User: The target is a bacterial DUF3168 domain-containing protein: MQDFYDAIKHLAAGQVYAIVAPAGAQYPTLVYTPIDQSNVASLDGPNQLRRSRVQVDAYALTLVACEQLQEQVLAALLASIKTVADVRMGLTDFDDEAGTYRISVDFTYYR

The starting binder is a nanobody: QVQLQESGGGLVQAGGSLRLSCAASGYTKSILLMGWYRQAPGKEREFVAAIIRAGPTVYADSVKGRFTISRDNAKNTVYLQMNSLKPEDTAVYYCAAYALRGYTVTAYWGQGTQVTVSS

Predicted complex (target, then binder):
Amino acid sequence: MQDFYDAIKHLAAGQVYAIVAPAGAQYPTLVYTPIDQSNVASLDGPNQLRRSRVQVDAYALTLVACEQLQEQVLAALLASIKTVADVRMGLTDFDDEAGTYRISVDFTYYR
Amino acid sequence: QVQLQESGGGLVQAGGSLRLSCAASGYTKSILLMGWYRQAPGKEREFVAAIIRAGPTVYADSVKGRFTISRDNAKNTVYLQMNSLKPEDTAVYYCAAYALRGYTVTAYWGQGTQVTVSS
């Protein structure tokens, strides 16, 4: 997870949190949640791969800002993580109380 | 869905330059980012550069300062300007487009263009 954080920590003006954002967190915000992690036999022989699935939530005051953040997350992961195997768009949501949009994306990658 | 055609590869001396092009066709409005990967013989395919739909660019550390990715929106084409080329840049360069299809982001790939840098 540290390498996942290291890949994206510069985004959202540094407002990147594991699992839950602190109370009073400012927008834009990225929150990442590990979903699972496993070891997988390598397709190219005896090498061992570690498979990780991480959900990233982007929170922002506009939907476009959430979209742009998730595109930046994808590009940052592609630049620093060896194999991004799958990217699945999740929910788009609006929180009436906070006045914010949220877009969730699931990233599956190997190390 | 999305089709990609690379061009611009070739043989060049170390220190030289090449400009790669990748033209996208099909459902290009669904593209979230486009970029370049490369694969040298006996090595895994590695990320080179990408340009995001909104404009930001990202580079692999090994090419920063030497390579520039850019886009011509009217032509749905991205370019990779490769300067100060080194023999270790020798590889097949693949264009990639990451596009939304339903709720899944799918990678589409070109056929690749060979870049050979001689010492």
């Amino acid at each position: 997870m540290q390498d996942f954080y290291d890949a994206i920590k510069h985004l959202a003006a540094g407002q990147v949190y594991a699992i839950v954002a602190p109370a009073g967190a400012q927008y834009p915000t990225l929150v990442y949640t590990p979903i699972d992690q496993s070891n997988v036999a390598s397709l190219d022989g005896p090498n061992q791969l570690r498979r990780s699935r991480v959900q990233v939530d982007a929170y922002a005051l506009t939907l476009v800002a959430c979209e742009q953040l998730q595109e930046q997350v994808l590009a940052a992961l592609l630049a620093s993580i060896k194999t991004v195997a799958d990217v699945r768009m999740g929910l788009t949501d609006f929180d009436d109380e906070a006045g914010t949009y949220r877009i969730s994306v699931d990233f599956t990658y190997y190390r | 869905q999305v089709q990609l055609q690379e061009s611009g590869g070739g043989l060049v001396q170390a220190g030289g330059s090449l400009r790669l092009s990748c033209a996208a066709s099909g459902y290009t409005k669904s593209i979230l980012l486009m970029g370049w990967y490369r694969q040298a013989p006996g090595k895994e395919r590695e990320f080179v550069a990408a340009i995001i739909r909104a404009g930001p660019t990202v580079y692999a550390d090994s090419v920063k300062g030497r390579f520039t990715i850019s886009r011509d929106n009217a032509k749905n084409t991205v370019y990779l300007q490769m300067n100060s080329l080194k023999p270790e840049d020798t590889a097949v360069y693949y264009c990639a487009a990451y596009a939304l299809r339903g709720y899944t982001v799918t990678a589409y790939w070109g056929q690749g263009t060979q870049v050979t840098v001689s010492s």

Where do they meet?

Expert: Every structure and binding effect here is computed rather than measured. The nanobody covers a helical stretch of the target from Q68 to A79, while its CDR3 loop pairs with a target strand at V87 and M89. Numbering is sequential along each chain, with no antibody scheme.

User: What is the expected effect of binder substitution L33T?

Expert: It is expected to diminish binding greatly. L33 in CDR1 rests against target L74, A75 and L78, and with threonine no reliable pose emerges. A shorter, more polar side chain probably fits this hydrophobic patch poorly.

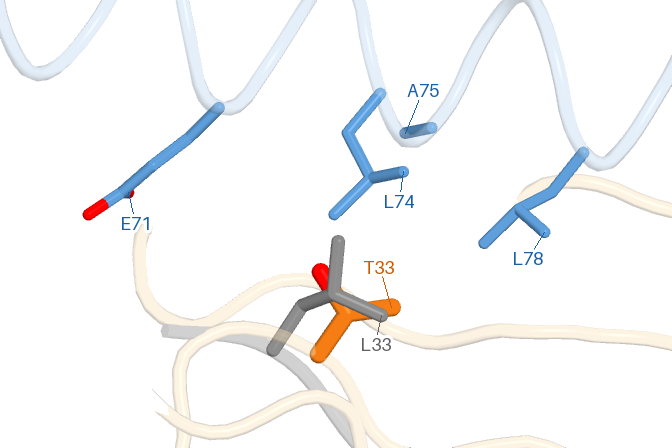
L33T beside target E71, L74, A75 and L78, with the old side chain gray, the new one orange and target residues blue. Each close-up shows one of several predicted models, with close polar atoms joined by dashes; some don't hold up in repeat predictions, and the text doesn't count them.

User: Any binding penalty from A54Y?

Expert: Yes, a large predicted penalty. A54 in CDR2 touches target Q68, and the variant has no dependable placement. A broad, rigid ring may be hard to accommodate there.

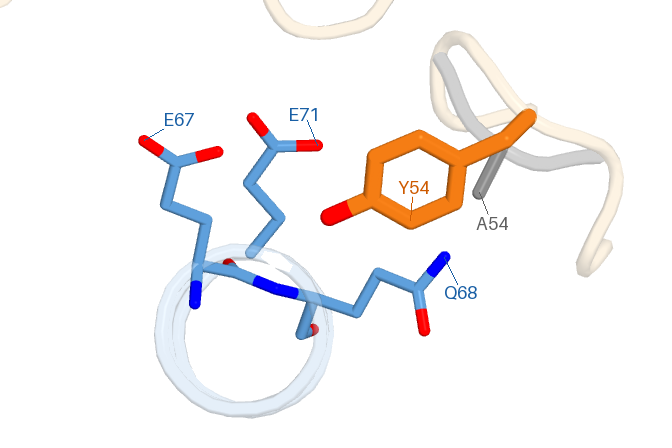
A54Y near target E67, Q68 and E71.

User: Is the variant with T104N and T106I tighter or looser than the start?

Expert: Tighter, by prediction, making it the best design so far. In CDR3, T104 grazes target D86, V87 and R88, and N104 grazes only the latter two. Position 106 has no lasting contact either way. These contacts don't explain the gain, and neither substitution can be credited alone. Both carry forward.

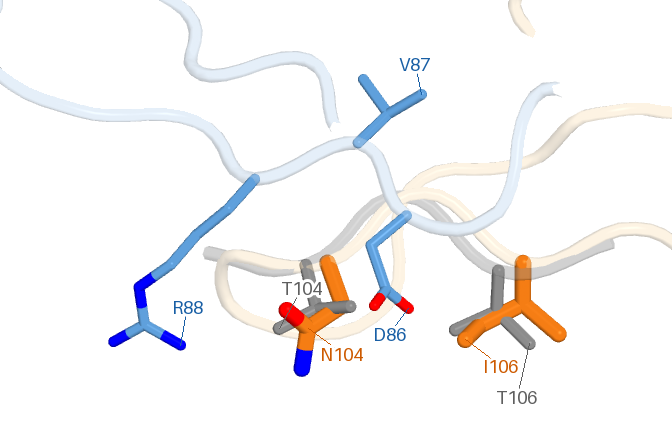
T104N and T106I with target D86, V87 and R88.

User: Describe how L33Y with I52R binds compared with that design.

Expert: Far more weakly, as modelled. Binder L33 covers the hydrophobic patch, and I52 in CDR2 lies against target E71, Q72 and A75. The variant cannot be placed reliably, perhaps because either larger side chain crowds the helix.

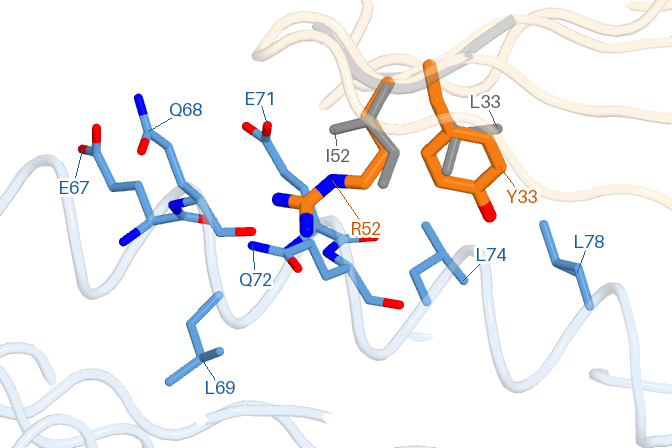
L33Y and I52R overlaid on the earlier pose, near target E71, Q72, L74 and L78.

User: What should Y98T with V105I do to binding?

Expert: The pair is expected to reduce it sharply. In CDR3, Y98 leans on target L74 and L78, while V105 sits against target V87 and shares a backbone hydrogen bond with it. No convincing pose remains. Lost aromatic packing, extra bulk beside the strand, or both could be responsible.

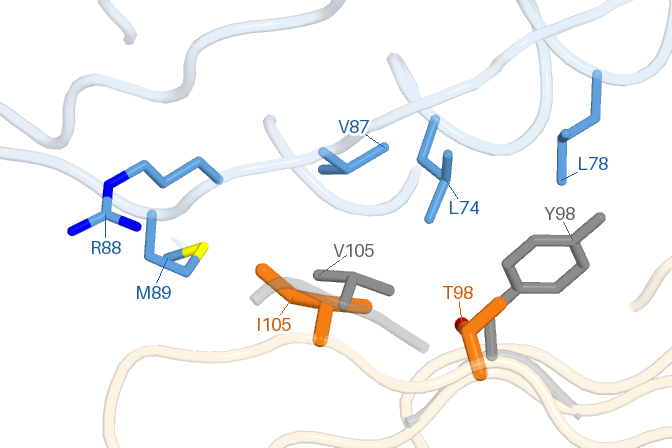
Y98T and V105I overlaid on the earlier pose, with target L74, L78, V87, R88 and M89.

User: Is there a cost to I52V with V105L?

Expert: Yes, a heavy predicted cost. This trims binder position 52 against the helix and lengthens 105 against target V87, leaving the binding mode uncertain. This variant alone cannot separate the two effects.

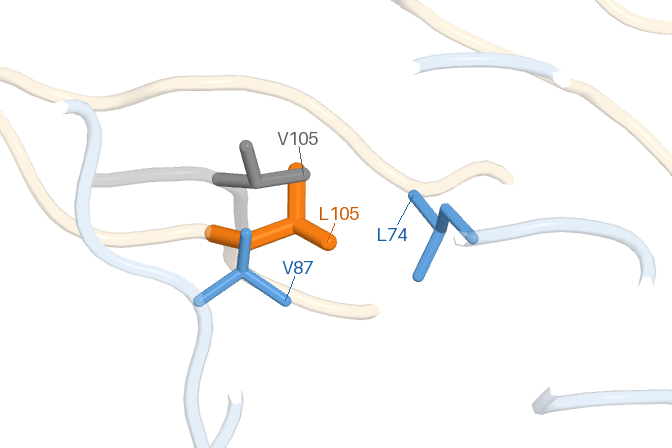
V105L beside target L74 and V87.

User: Is I52V alone tighter or looser than the best design so far?

Expert: Tighter, in the prediction, and it is kept. Valine retains target E71 and Q72 but gives up A75, while binder P56 gains contact with Q72. One carbon fewer may let CDR2 settle better against the helix.

This also points to V105L as the likely problem in the previous pair. Valine branches near the backbone and suits strand geometry, whereas leucine carries its bulk farther out.

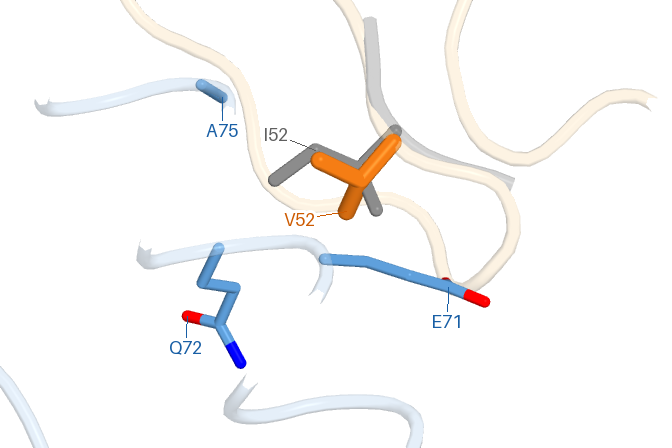
I52V beside target E71, Q72 and A75.

User: How does Y98L compare with this updated design?

Expert: It is predicted to bind much more weakly. The binder's tyrosine spans target L74 and L78, and leucine yields no trustworthy pose. Being hydrophobic seems insufficient here; the ring's reach and flat face probably matter.

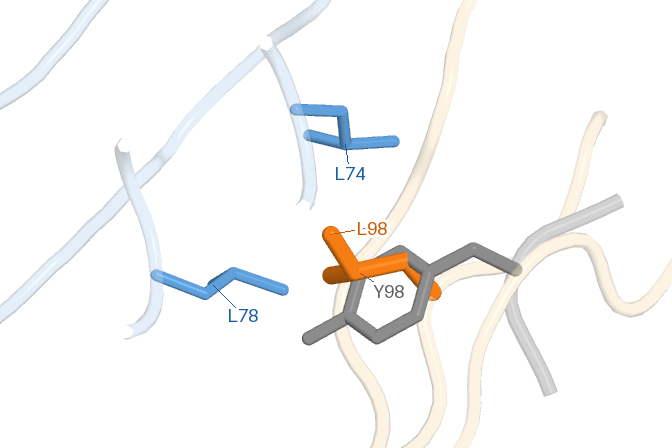
Y98L beside target L74 and L78.

User: What effect is expected from R53L with Y103T?

Expert: A steep drop in predicted binding. R53 in CDR2 forms a salt bridge with target E71, and Y103 in CDR3 meets target M89 through packing and a backbone hydrogen bond. The variant has no clear placement. Leucine cannot pair charges and threonine offers less packing surface, so either could contribute.

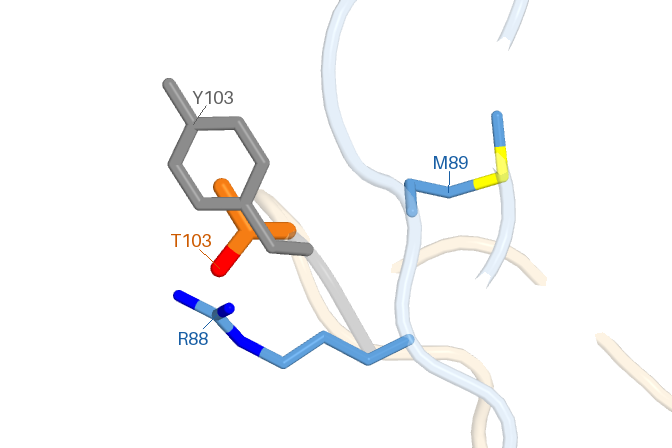
Y103T overlaid on the earlier pose, with target R88 and M89.

User: Any penalty from V58I?

Expert: Yes, a predicted penalty, so valine stays. V58 in CDR2 touches target A75 and A79, and isoleucine keeps both while adding A76. Touching more need not mean fitting better: these alanines allow a close approach, which extra bulk may disturb.

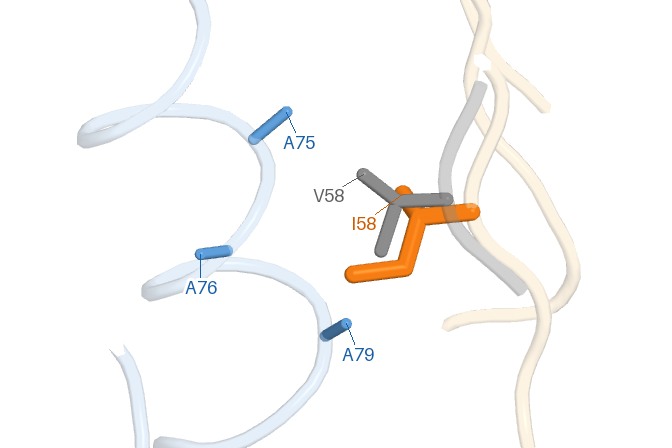
V58I beside target A75, A76 and A79.

User: Does L32Y make a tighter or a looser binder?

Expert: Much looser, as computed. L32 in CDR1 rests on target E71, and tyrosine leaves the pose unresolved. The ring may crowd the area where E71 meets binder R53.

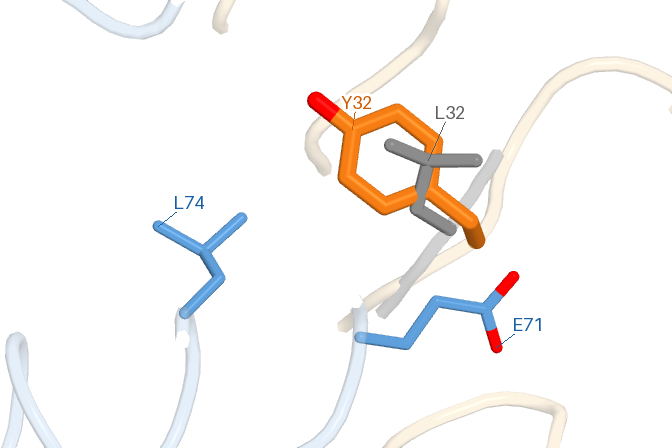
L32Y overlaid on the earlier pose, with target E71 and L74.

User: Describe binding with L33F and V58N together.

Expert: It is modelled as far weaker than for the best design so far. Binder L33 and V58 together cover target L74, A75, L78 and A79, and their replacements give no dependable complex. Phenylalanine may have an unsuitable shape, while asparagine brings a polar amide to a nonpolar surface. Their separate effects are unknown.

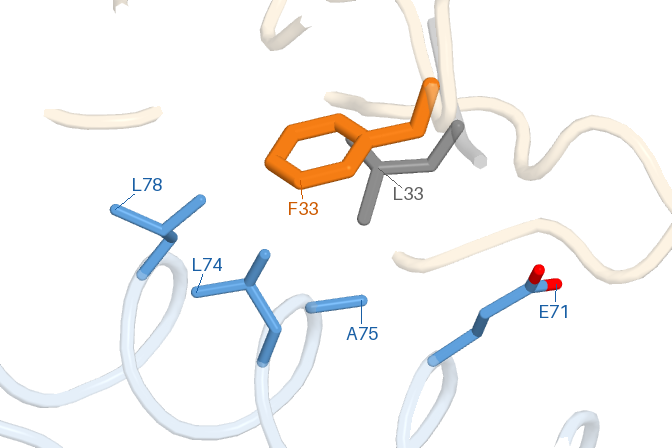
L33F beside target E71, L74, A75 and L78.

User: What is R53N expected to do?

Expert: It is expected to weaken binding severely. Binder R53 pairs with target E71, and with the short, neutral asparagine no reliable pose is found. As a lone substitution, it suggests that arginine's charge, reach or both matter.

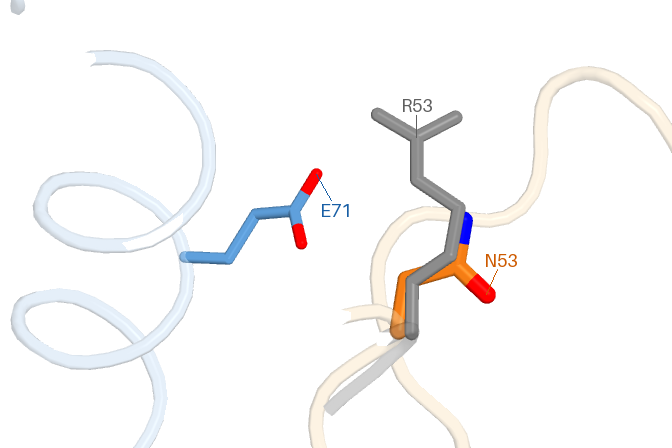
R53N overlaid on the earlier pose, with target E71.

User: Does L33N with N104L carry a penalty?

Expert: Yes, a large one is predicted. Binder L33 sits on the hydrophobic patch, whereas N104 only brushes target V87 and R88. The variant's placement is uncertain. Given L33T, losing that leucine is the likelier cause, though N104L is not isolated.

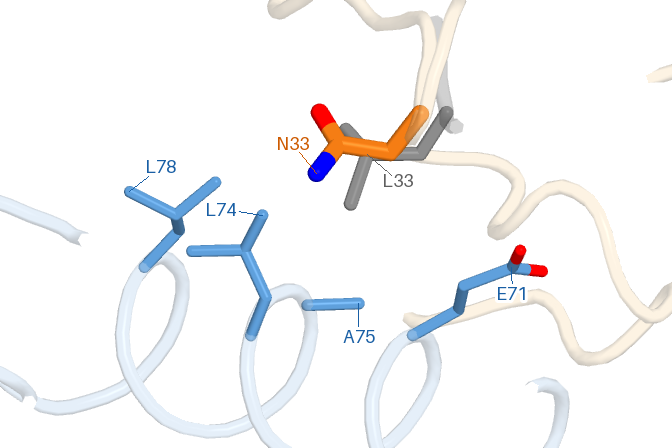
L33N overlaid on the earlier pose, with target E71, L74, A75 and L78.

User: Relative to the best design so far, is P56S tighter or looser?

Expert: Tighter, by prediction, and it carries forward. P56 in CDR2 simply rests against target Q72, while serine forms a hydrogen bond with it. A small polar residue plausibly suits the glutamine better, and removing proline's ring may also let the loop adjust.

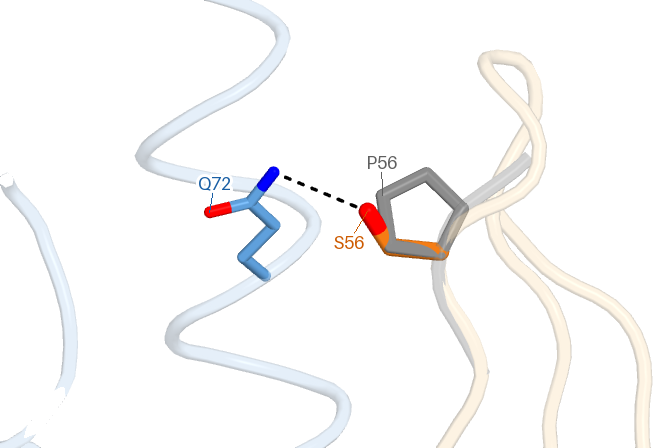
P56S beside target Q72.

User: How does K29S bind compared with that design?

Expert: About equally well, as modelled, so it is not adopted. Neither lysine nor serine at this CDR1 position makes a persistent target contact, which probably explains why the charge matters so little.

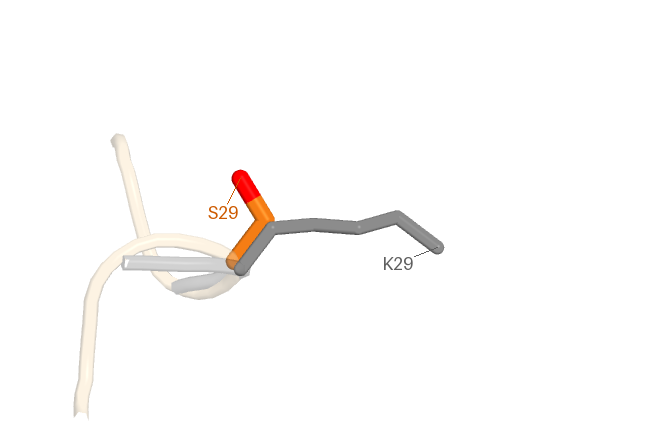
K29S, with no target residue close enough to draw.

User: What is the expected effect of A54L?

Expert: Essentially none is expected, and alanine stays. Leucine still touches target Q68. Binder R53 gains a backbone hydrogen bond to target E71, but binder L33 loses target L78 and binder V58 loses target A79. These shifts may cancel out. Position 54 thus appears to tolerate some bulk, though not tyrosine's ring.

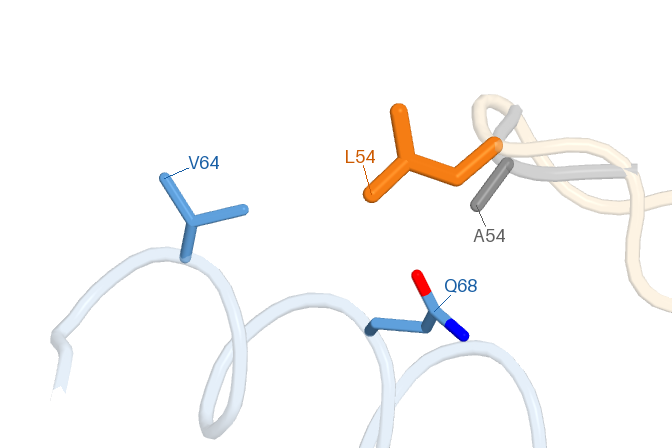
A54L near target V64 and Q68.

User: Any binding cost from V105Y?

Expert: Yes, a large computed cost. Binder V105 nestles against target V87 with their backbones hydrogen bonded, and tyrosine gives no credible pose. The ring probably obstructs this close pairing, consistent with the losses in the pairs containing V105I and V105L.

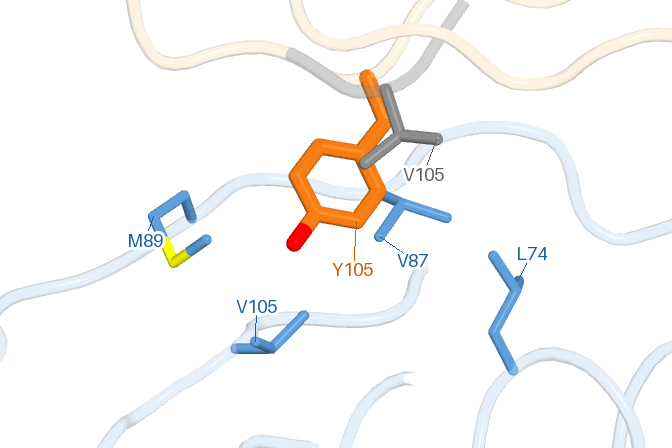
Binder V105Y near target L74, V87, M89 and the target's own V105.

User: Is Y98R tighter or looser than the best design so far?

Expert: Far looser, in the prediction. Binder Y98 covers target L74 and L78, and arginine leaves no well-defined complex. It has length, but its charged tip is probably a poor substitute for a ring against two leucines.

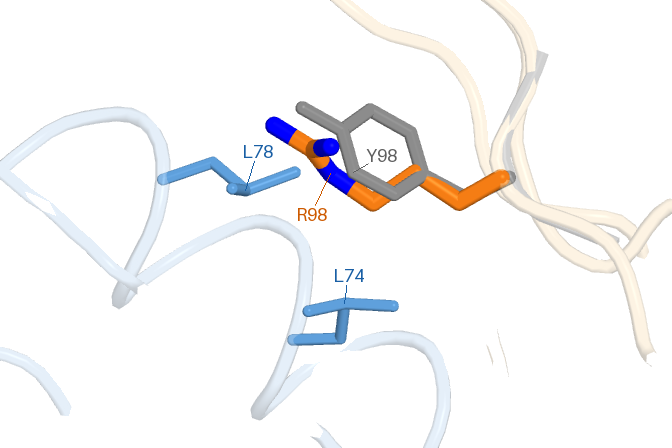
Y98R overlaid on the earlier pose, with target L74 and L78.

User: Which design ranks highest overall?

Expert: The one carrying I52V, P56S, T104N and T106I. It has a confidently modelled interface and is predicted to bind far better than the start: QVQLQESGGGLVQAGGSLRLSCAASGYTKSILLMGWYRQAPGKEREFVAAIVRAGSTVYADSVKGRFTISRDNAKNTVYLQMNSLKPEDTAVYYCAAYALRGYNVIAYWGQGTQVTVSS

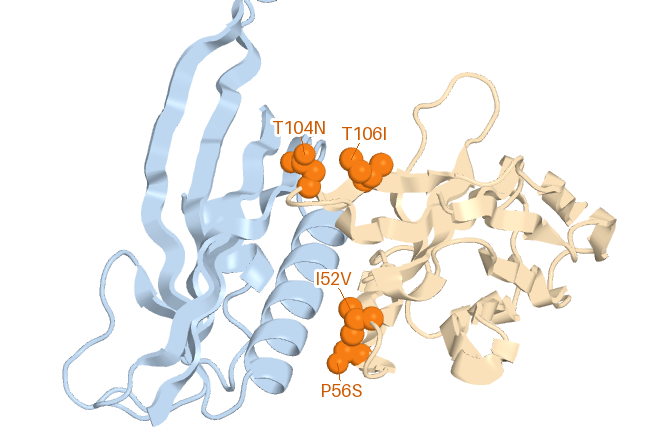
The whole final complex, with the target pale blue, the binder pale orange and side chains that differ from the start as orange spheres.

User: What does this target want from a binder?

Expert: The predictions favor closely fitted hydrophobic side chains over target L74, A75, L78 and A79: leucine at binder position 33, tyrosine at 98 and valine at 58, alongside framework F47, which is never varied. At the helix's polar end, they favor binder L32 and a compact V52 against target E71, R53 for the salt bridge, and S56 for a hydrogen bond to target Q72. Along the strand, they favor backbone pairing of binder Y103 and V105 with target M89 and V87, with valine's small size preferred at 105. Binder N104 and I106 help as a pair, for unclear reasons.

They disfavor polar replacements over the hydrophobic patch, losing the binder's R53 or Y98, enlarging V58, and tyrosine at binder positions 32, 54 or 105.